Mutations in an antibody Fv against Kluyveromyces KLLA0E09945p

Target, KLLA0E09945p: MSYESDDSSDGEPITHPTQVYQRIYEKEADSHLQERFALEREADAAEKEYLKVADEWKKKPTPNLEQRMNDLSDRCEEINENLNDANESWINSYSVAMYYKDKERRELEEDSD

Starting Fv, with heavy chain (HC) and light chain (LC) each numbered sequentially: VH: QVQLVQSGAEVKKPGASVKLSCKASGYALIFSIINWVRQAPGQGLEWIGRIAPKNGATSYAQKFQGRATLTADESTSTAYMELSSLRSEDTAVYFCARQREYSNPNYFAYWGQGTLVTVSS VL: DIQMTQSPSSLSASVGDRVTITCRASQSISFYLNWYQQKPGKAPKLLIYAAAILQSGVPSRFSGSGSGTDFTLTISSLQPEDFATYYCQQSNSLPWTFGQGTKVEIK

A model of the two together, with the target as the first chain:
């Protein structure tokens, strides 16, 4: 009798413990991705407002408009930092998910001996 | 809405210089890093360099170091690329592309329409 | 400089086919790999960044995978509008570098 063979395929029910961890971390990664998309929308809105205020400032410079521009610039920098954090969180979660996917493959190959 | 609009086509002789422009609208240039990429006819994409308009910091591919000069003018929301000592192999479409400042990972989500520069004798 | 090598250089496929394009980096670039689509006479369009993240507005039939040195772009069911040239690009370290491109022709 030959050794058992791997016959796992995409779309099958979870049949290996590491699939649970893979799916948990894929779900976590998706959460970070949705946060990143929301932050991109916030950044786009803040940049639009900055342009509007900057155009007004060019027509009639005032200390209030200058302060508003500085505040919006600070907000854009904060959003960009948050974008980077969300992306790093995505990379970390996705990397863990791929580790468990590869671990399942290795363990199935060992069992096929 | 968000656009990078580039200057029109140029025809130049070998040895000349060209200065291309890339005007941003729909977002603030100081929140961007502007990259320049060229494509010779029938060929692939080649990165030239980038500029951070907020502080003027630049980086260039070694091949273009000393020939390319990137500048930006925030008051007009325009980035510029000047390429000197033109040769026939510089014939290409030149694109500008926006990278979000402090983005990690870096990617080019918005591109200008491209400017054809033809260098012929 | 990090060299990016795509394969194949060109391919022909029918509507509905699954298409796979590969990109190999000369040294590890972690997840910092982008995919662009370019149609004749047009600027490149971002499809995927960070190896696997689909850009907003890009159809879900496009997907990316890989890390380190080996990366794949997959089109699950080729559509007529997917006739284009595809480029990978690393953003791990300057200078940014592109693969040589893969032309996809619809039969």
């Amino acid at each position: 009798m030959s050794y058992e063979s791997d016959d796992s395929s995409d779309g099958e029910p979870i049949t290996h413990p590491t699939q649970v961890y893979q799916r948990i971390y894929e779900k976590e990664a998706d959460s970070h991705l949705q946060e990143r998309f929301a932050l991109e929308r916030e950044a786009d809105a803040a940049e639009k407002e900055y342009l509007k205020v900057a155009d007004e400032w060019k027509k009639k410079p005032t200390p209030n408009l200058e302060q508003r521009m500085n505040d919006l610039s600070d907000r854009c920098e904060e959003i960009n930092e948050n974008l980077n954090d969300a992306n790093e969180s995505w990379i970390n979660s996705y990397s863990v998910a791929m580790y468990y996917k590869d671990k399942e493959r290795r363990e199935l190959e060992e069992d096929s001996d | 809405q968000v656009q990078l609009v580039q200057s029109g086509a140029e025809v130049k002789k070998p040895g000349a210089s060209v200065k291309l422009s890339c005007k941003a609208s729909g977002y603030a240039l100081i929140f961007s890093i502007i990259n320049w990429v060229r494509q010779a006819p029938g060929q692939g994409l080649e990165w030239i360099g980038r500029i951070a308009p907020k502080n003027g910091a630049t980086s260039y591919a070694q091949k273009f170091q000393g020939r390319a000069t990137l500048t930006a003018d925030e008051s007009t929301s325009t980035a510029y690329m000047e390429l000197s000592s033109l040769r026939s192999e510089d014939t290409a479409v030149y694109f500008c592309a926006r990278q979000r400042e402090y983005s990690n990972p870096n990617y080019f989500a918005y591109w200008g329409q491209g400017t054809l520069v033809t260098v012929s004798s | 400089d990090i060299q990016m090598t795509q394969s194949p250089s060109s391919l022909s496929a029918s509507v509905g086919d699954r298409v796979t394009i590969t990109c190999r980096a000369s040294q590890s670039i972690s997840f910092y790999l982008n995919w662009y689509q370019q149609k004749p006479g047009k600027a490149p369009k971002l499809l995927i960044y960070a190896a696997a993240i689909l850009q907003s507005g890009v159809p879900s039939r496009f997907s990316g995978s890989g890390s380190g040195t080996d990366f794949t772009l997959t089109i699950s069911s080729l559509q007529p509008e997917d006739f284009a040239t595809y480029y990978c690009q690393q953003s791990n370290s300057l200078p940014w570098t592109f693969g040589q491109g893969t032309k996809v022709e619809i039969k």

Every structure and binding effect described here is a computational prediction, not a measurement.

Think of HC N104T with LC Y32V as a predicted downgrade to binding. HC Asn104, in CDR-H3, makes backbone hydrogen bonds with target Asn84 and Asn87. Threonine stays on Asn84 but trades the Asn87 bond for one to target Arg36. In CDR-L1, valine loses the contact Tyr32 has with target Ile91. Either loss could be responsible, and the starting design remains the baseline.

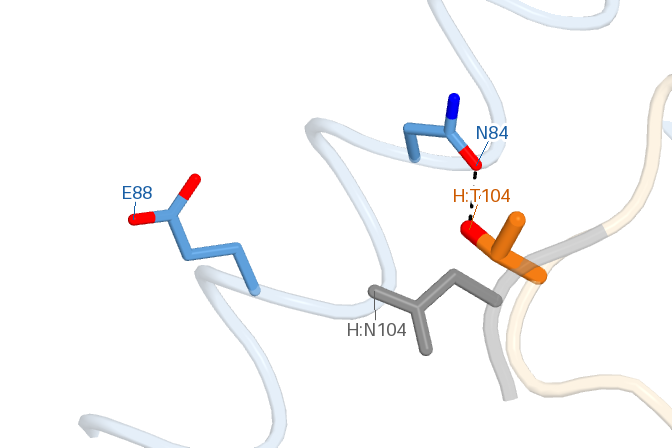
HC N104T near target Asn84 and Glu88, with the old side chain gray, the new one orange and target residues blue. In every panel, a dashed line is a polar contact in that particular model; only those that persist from model to model count as bonds in the text.

If HC Y102F and LC L54T go ahead, the mutant is expected to roughly match the baseline as a binder. HC residue 102, in CDR-H3, keeps its backbone hydrogen bond to target Asn84, which suggests the tyrosine hydroxyl is dispensable. LC residue 54, in CDR-L2, has no lasting target contact as leucine or threonine. Neither mutation is kept.

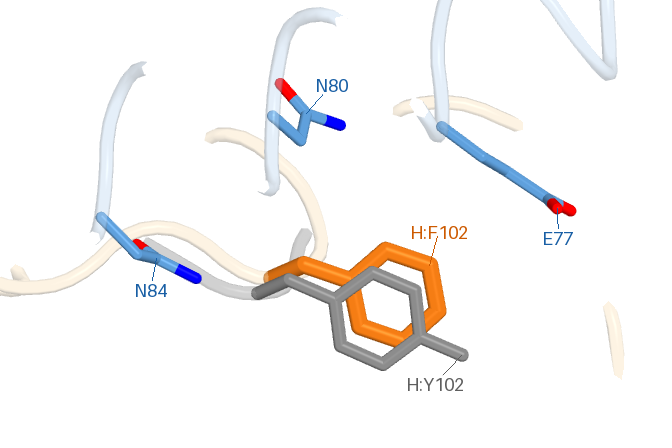
HC Y102F with target Glu77, Asn80 and Asn84.

Flag on HC K54Y with HC Y107F: a predicted no-op for affinity. CDR-H2 loses the salt bridge from Lys54 to target Glu77, and CDR-H3 loses the hydrogen bond from Tyr107 to target Glu40. The contacts do not explain why this costs so little, though polar bonds that compete with water often yield little net energy. The baseline stands.

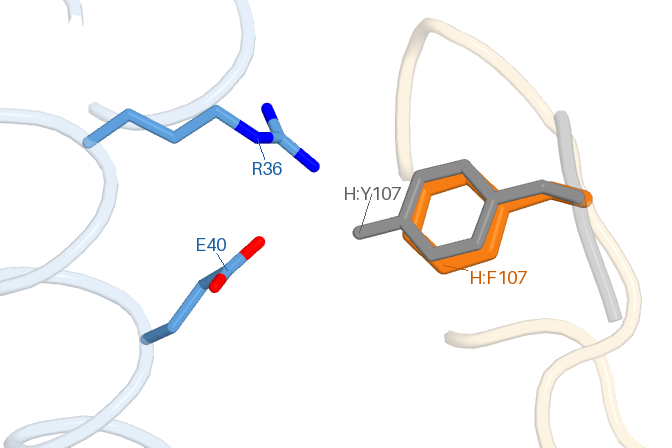
HC Y107F with target Arg36 and Glu40.

The computed verdict on LC Y49F is essentially unchanged binding. This framework tyrosine lies against target Arg36 and hydrogen-bonds to it. Phenylalanine keeps the ring contact without the bond, so the hydroxyl appears to add little. The baseline retains tyrosine.

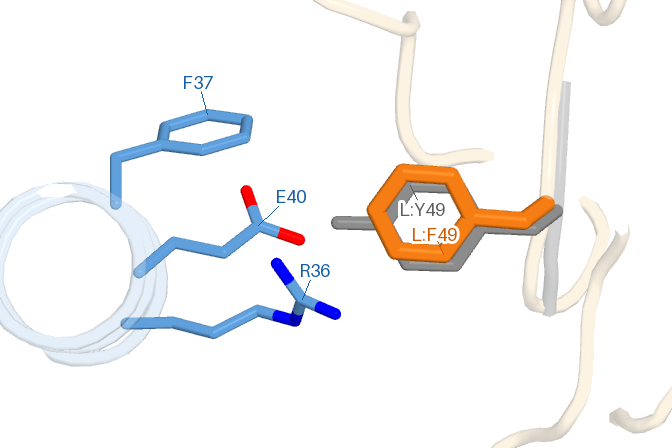
LC Y49F with target Arg36, Phe37 and Glu40.

Introduced into the baseline, HC A28L and HC N104S produce a predicted loss in binding. In CDR-H1, leucine rests on target Tyr50 just as alanine does. HC Ser104 keeps the backbone hydrogen bond to target Asn87 but drops the one to Asn84. That makes position 104 the likelier cause, although the pair does not isolate it. Both are discarded.

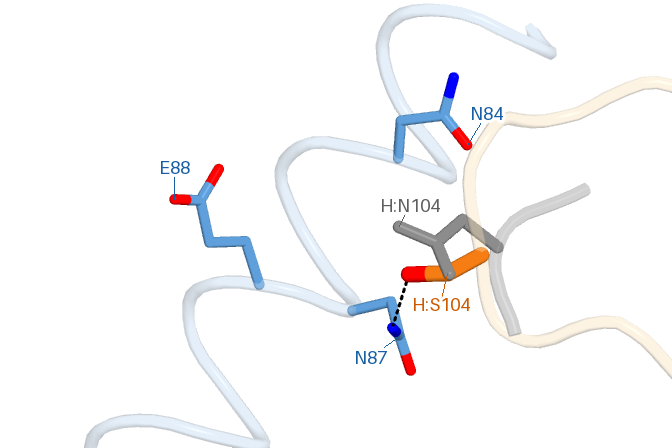
HC N104S with target Asn84, Asn87 and Glu88.

Think of HC A28G with HC E101I as neutral for modelled binding. Without a methyl group, HC residue 28 leaves target Tyr50 and only grazes Leu51. Isoleucine at HC 101, in CDR-H3, gives up a backbone hydrogen bond to target Asn80, and HC Phe31 loses touch with target Ser73. These contacts may be minor, or removing the glutamate's charge may offset their loss. The baseline is unchanged.

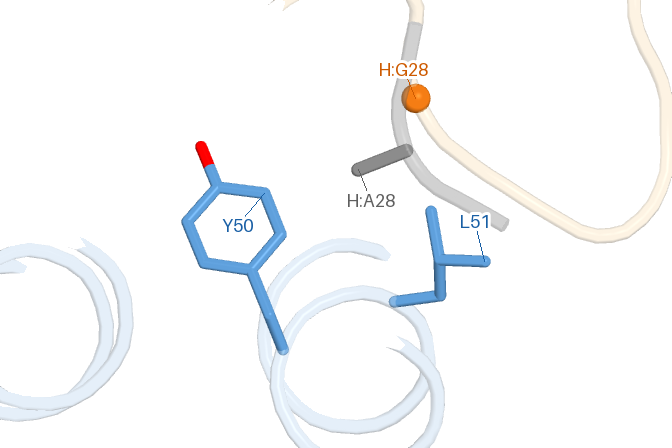
HC A28G with target Tyr50 and Leu51.

If HC E101N and HC P105N go ahead, the baseline is predicted to be outperformed. In CDR-H3, Asn105 keeps proline's contact with target Asn87 and adds a hydrogen bond, something a proline side chain cannot offer. HC Asn101 only brushes target Asn80, but it removes a negative charge facing an acidic target. HC Ala28, Tyr102 and Asn104 also gain contact with target Leu51, Glu77 and Asn84, respectively. The credit cannot be divided, and both mutations enter the baseline.

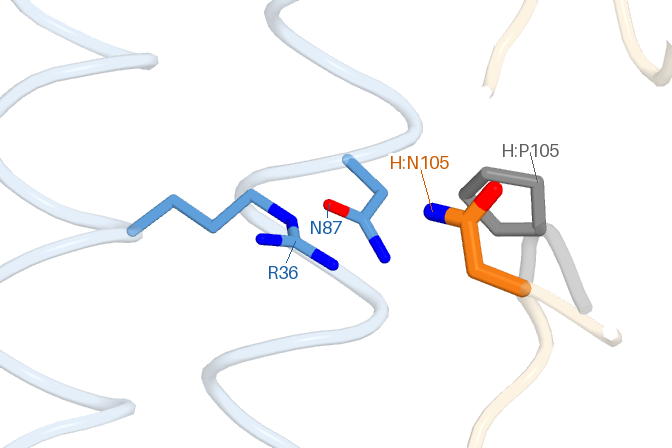
HC P105N with target Arg36 and Asn87.

Flag on HC Q99E with LC F31Y: a predicted affinity gain. HC residue 99, in CDR-H3, has no stable target contact before or after. In CDR-L1, Tyr31 keeps phenylalanine's place against target Ile91, Tyr94 and Ser95 but loses Trp90, while HC Arg100 comes away from target Asn80. The contacts do not account for the gain. Both mutations are carried forward.

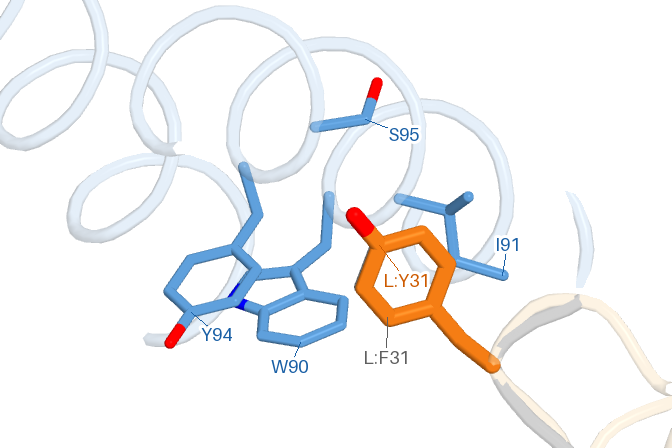
LC F31Y with target Trp90, Ile91, Tyr94 and Ser95.

The verdict on HC N104G with HC N105P is reduced predicted binding. In this baseline, HC Asn104 hydrogen-bonds to target Asn84, Asn87 and Glu88, whereas glycine scarcely reaches Asn84. The restored proline sits against target Asn87, which HC Asn105 by now only skims. HC Tyr102 exchanges its bond to target Asn84 for contacts with Arg36 and Leu83. Losing the Asn104 network, perhaps with a looser loop, is the plausible cost. The mutant is dropped.

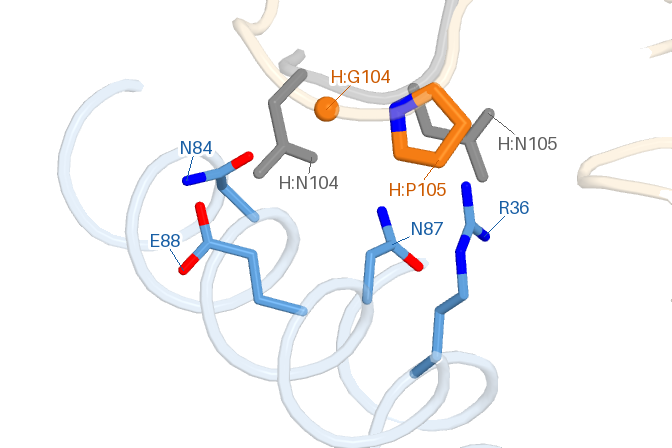
HC N104G and N105P with target Arg36, Asn84, Asn87 and Glu88.

Introduced into the baseline, LC Y49D produces a gain in computed binding. Aspartate replaces tyrosine's ring contact and hydrogen bond to target Arg36 with a salt bridge. LC Ile53 now meets that arginine too, and HC Asn101 gains a backbone hydrogen bond to target Asn80. This mutation earns the credit alone, probably because a short, polar acceptor suits the arginine better than a ring does. It joins the baseline.

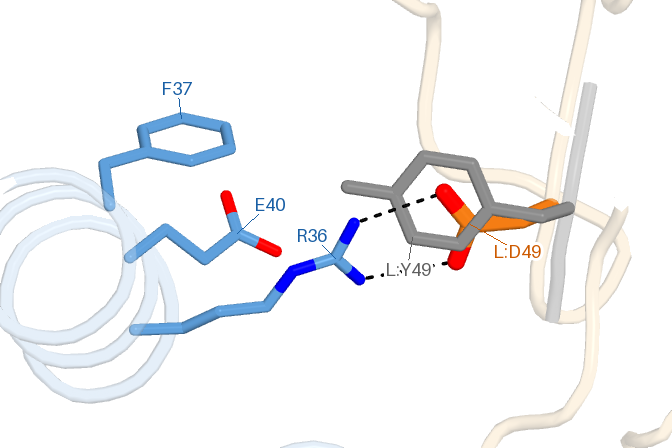
LC Y49D with target Arg36, Phe37 and Glu40.

Think of HC R98H with HC R100Y as a downgrade to predicted binding. Both CDR-H3 arginines form salt bridges with target Glu47, and Arg100 also pairs with target Asp44 and touches Asn80. Neither replacement holds any contact. This acidic stretch of helix seems to need long, positive side chains, though each arginine's share is unresolved. Both arginines stay.

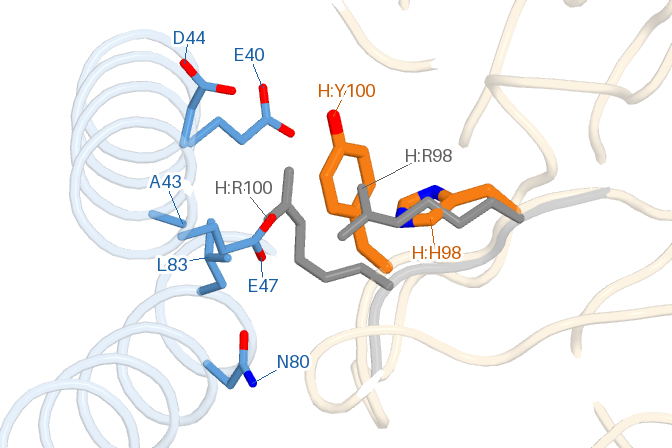
HC R98H and R100Y with target Glu40, Ala43, Asp44, Glu47, Asn80 and Leu83.

If HC I30L and LC I53R go ahead, the baseline is expected to remain the better binder. In CDR-H1, leucine keeps little of isoleucine's contact with target Tyr50. In CDR-L2, arginine still covers target Leu33, Arg36 and Trp90 and adds a hydrogen bond to Asn87, but it brings a positive charge close to Arg36. HC Lys54 also loses its bond to target Ser73. Repulsion, poorer packing or both may be at fault, and neither mutation is kept.

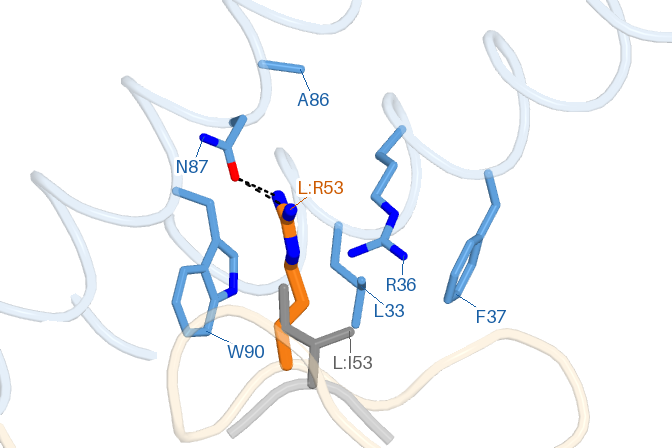
LC I53R with target Leu33, Arg36, Asn87 and Trp90.

Flag on LC D49N with LC A50T: little change in predicted affinity. The salt bridge to target Arg36 becomes a hydrogen bond, and LC Ile53 slips off that arginine. In CDR-L2, Thr50 settles against target Trp90 and Ile91, where alanine hardly reaches Trp90, and HC Asn105 bonds to target Asn87. Either a neutral amide suffices at LC 49 or the new contacts compensate. The baseline holds.

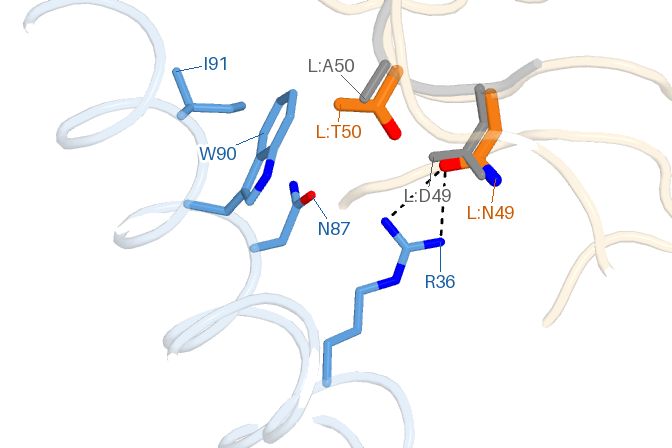
LC D49N and A50T with target Arg36, Asn87, Trp90 and Ile91.

The modelled verdict on HC S103K with LC D49P is reduced binding. Proline cannot form the salt bridge and only grazes target Arg36. In CDR-H3, Lys103 engages target Asn84 more closely than serine does, including a backbone hydrogen bond, but HC Tyr102 and Asn104 lose their backbone bonds to that residue. Either site could explain the decline, and the mutant is set aside.

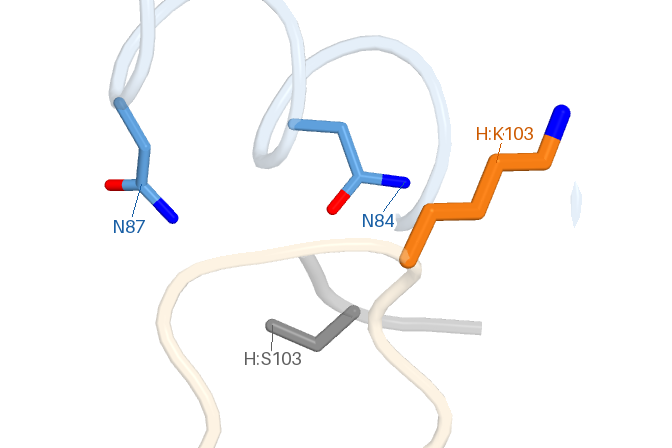
HC S103K with target Asn84 and Asn87.

Introduced into the baseline, HC K54T and HC Y102K produce no net change in predicted binding. Threonine gives up the hydrogen bond to target Ser73 and the salt bridge to Glu77, again suggesting that HC Lys54 is dispensable. HC Lys102 loses the ring contact with target Glu77 but makes backbone hydrogen bonds to Asn80 and Asn84, so the main chain may matter most here. Neither is adopted.

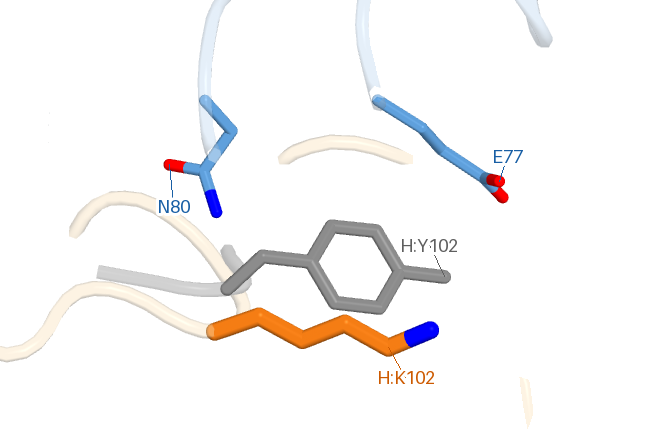
HC Y102K with target Glu77 and Asn80.

Think of HC S103N with LC I53W as a large predicted downgrade to binding. HC residue 103 stays at the fringe of target Asn84. Tryptophan keeps isoleucine's contacts with target Leu33, Arg36 and Trp90 and extends to Asn87. Meanwhile, HC Tyr102 loses its backbone bond to target Asn84, HC Asn104 its packing there, and HC Lys54 its bond to target Ser73. The bulky ring may shift the interface, though the contacts do not fully explain so large a drop. The mutant is rejected.

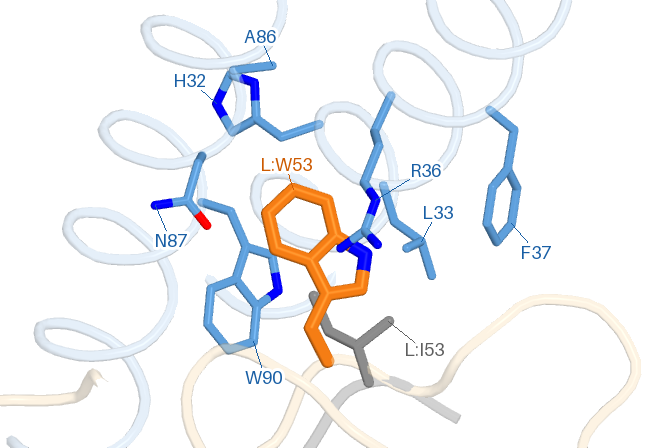
LC I53W with target Leu33, Arg36, Asn87 and Trp90.

The best design carries HC Q99E, E101N and P105N with LC F31Y and Y49D. It is predicted to bind far better than the start, and its interface is modelled with confidence.

Final Fv: VH: QVQLVQSGAEVKKPGASVKLSCKASGYALIFSIINWVRQAPGQGLEWIGRIAPKNGATSYAQKFQGRATLTADESTSTAYMELSSLRSEDTAVYFCARERNYSNNNYFAYWGQGTLVTVSS VL: DIQMTQSPSSLSASVGDRVTITCRASQSISYYLNWYQQKPGKAPKLLIDAAAILQSGVPSRFSGSGSGTDFTLTISSLQPEDFATYYCQQSNSLPWTFGQGTKVEIK

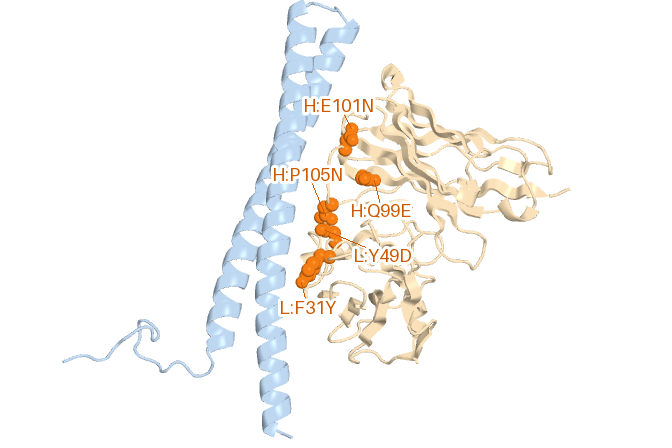
The final complex, with the target pale blue, the binder pale orange and side chains that differ from the start as orange spheres.

On this helical target, the predictions favor matched charges around a polar core. Arginines at HC 98 and 100 face target Asp44 and Glu47. A short polar residue at LC 49 faces target Arg36, with aspartate the only individually demonstrated improvement in predicted binding. HC Asn104 links target Asn84, Asn87 and Glu88, and every mutant replacing it fares worse, always alongside another mutation. Asparagines at HC 101 and 105 are favored as a pair, as are HC Glu99 and LC Tyr31.

On the flanks, the predictions favor well-fitted hydrophobic and aromatic side chains: HC Ile30 and Phe31 at target Tyr50, LC Tyr31 and Tyr32 around target Ile91, and LC Ile53 against target Leu33 and Trp90. HC 54, 102 and 107 appear more tolerant. Judging from paired mutations, the predictions argue against removing both CDR-H3 arginines, replacing HC Asn104 with a small residue, putting proline at LC 49, or bringing bulk or positive charge to LC 53.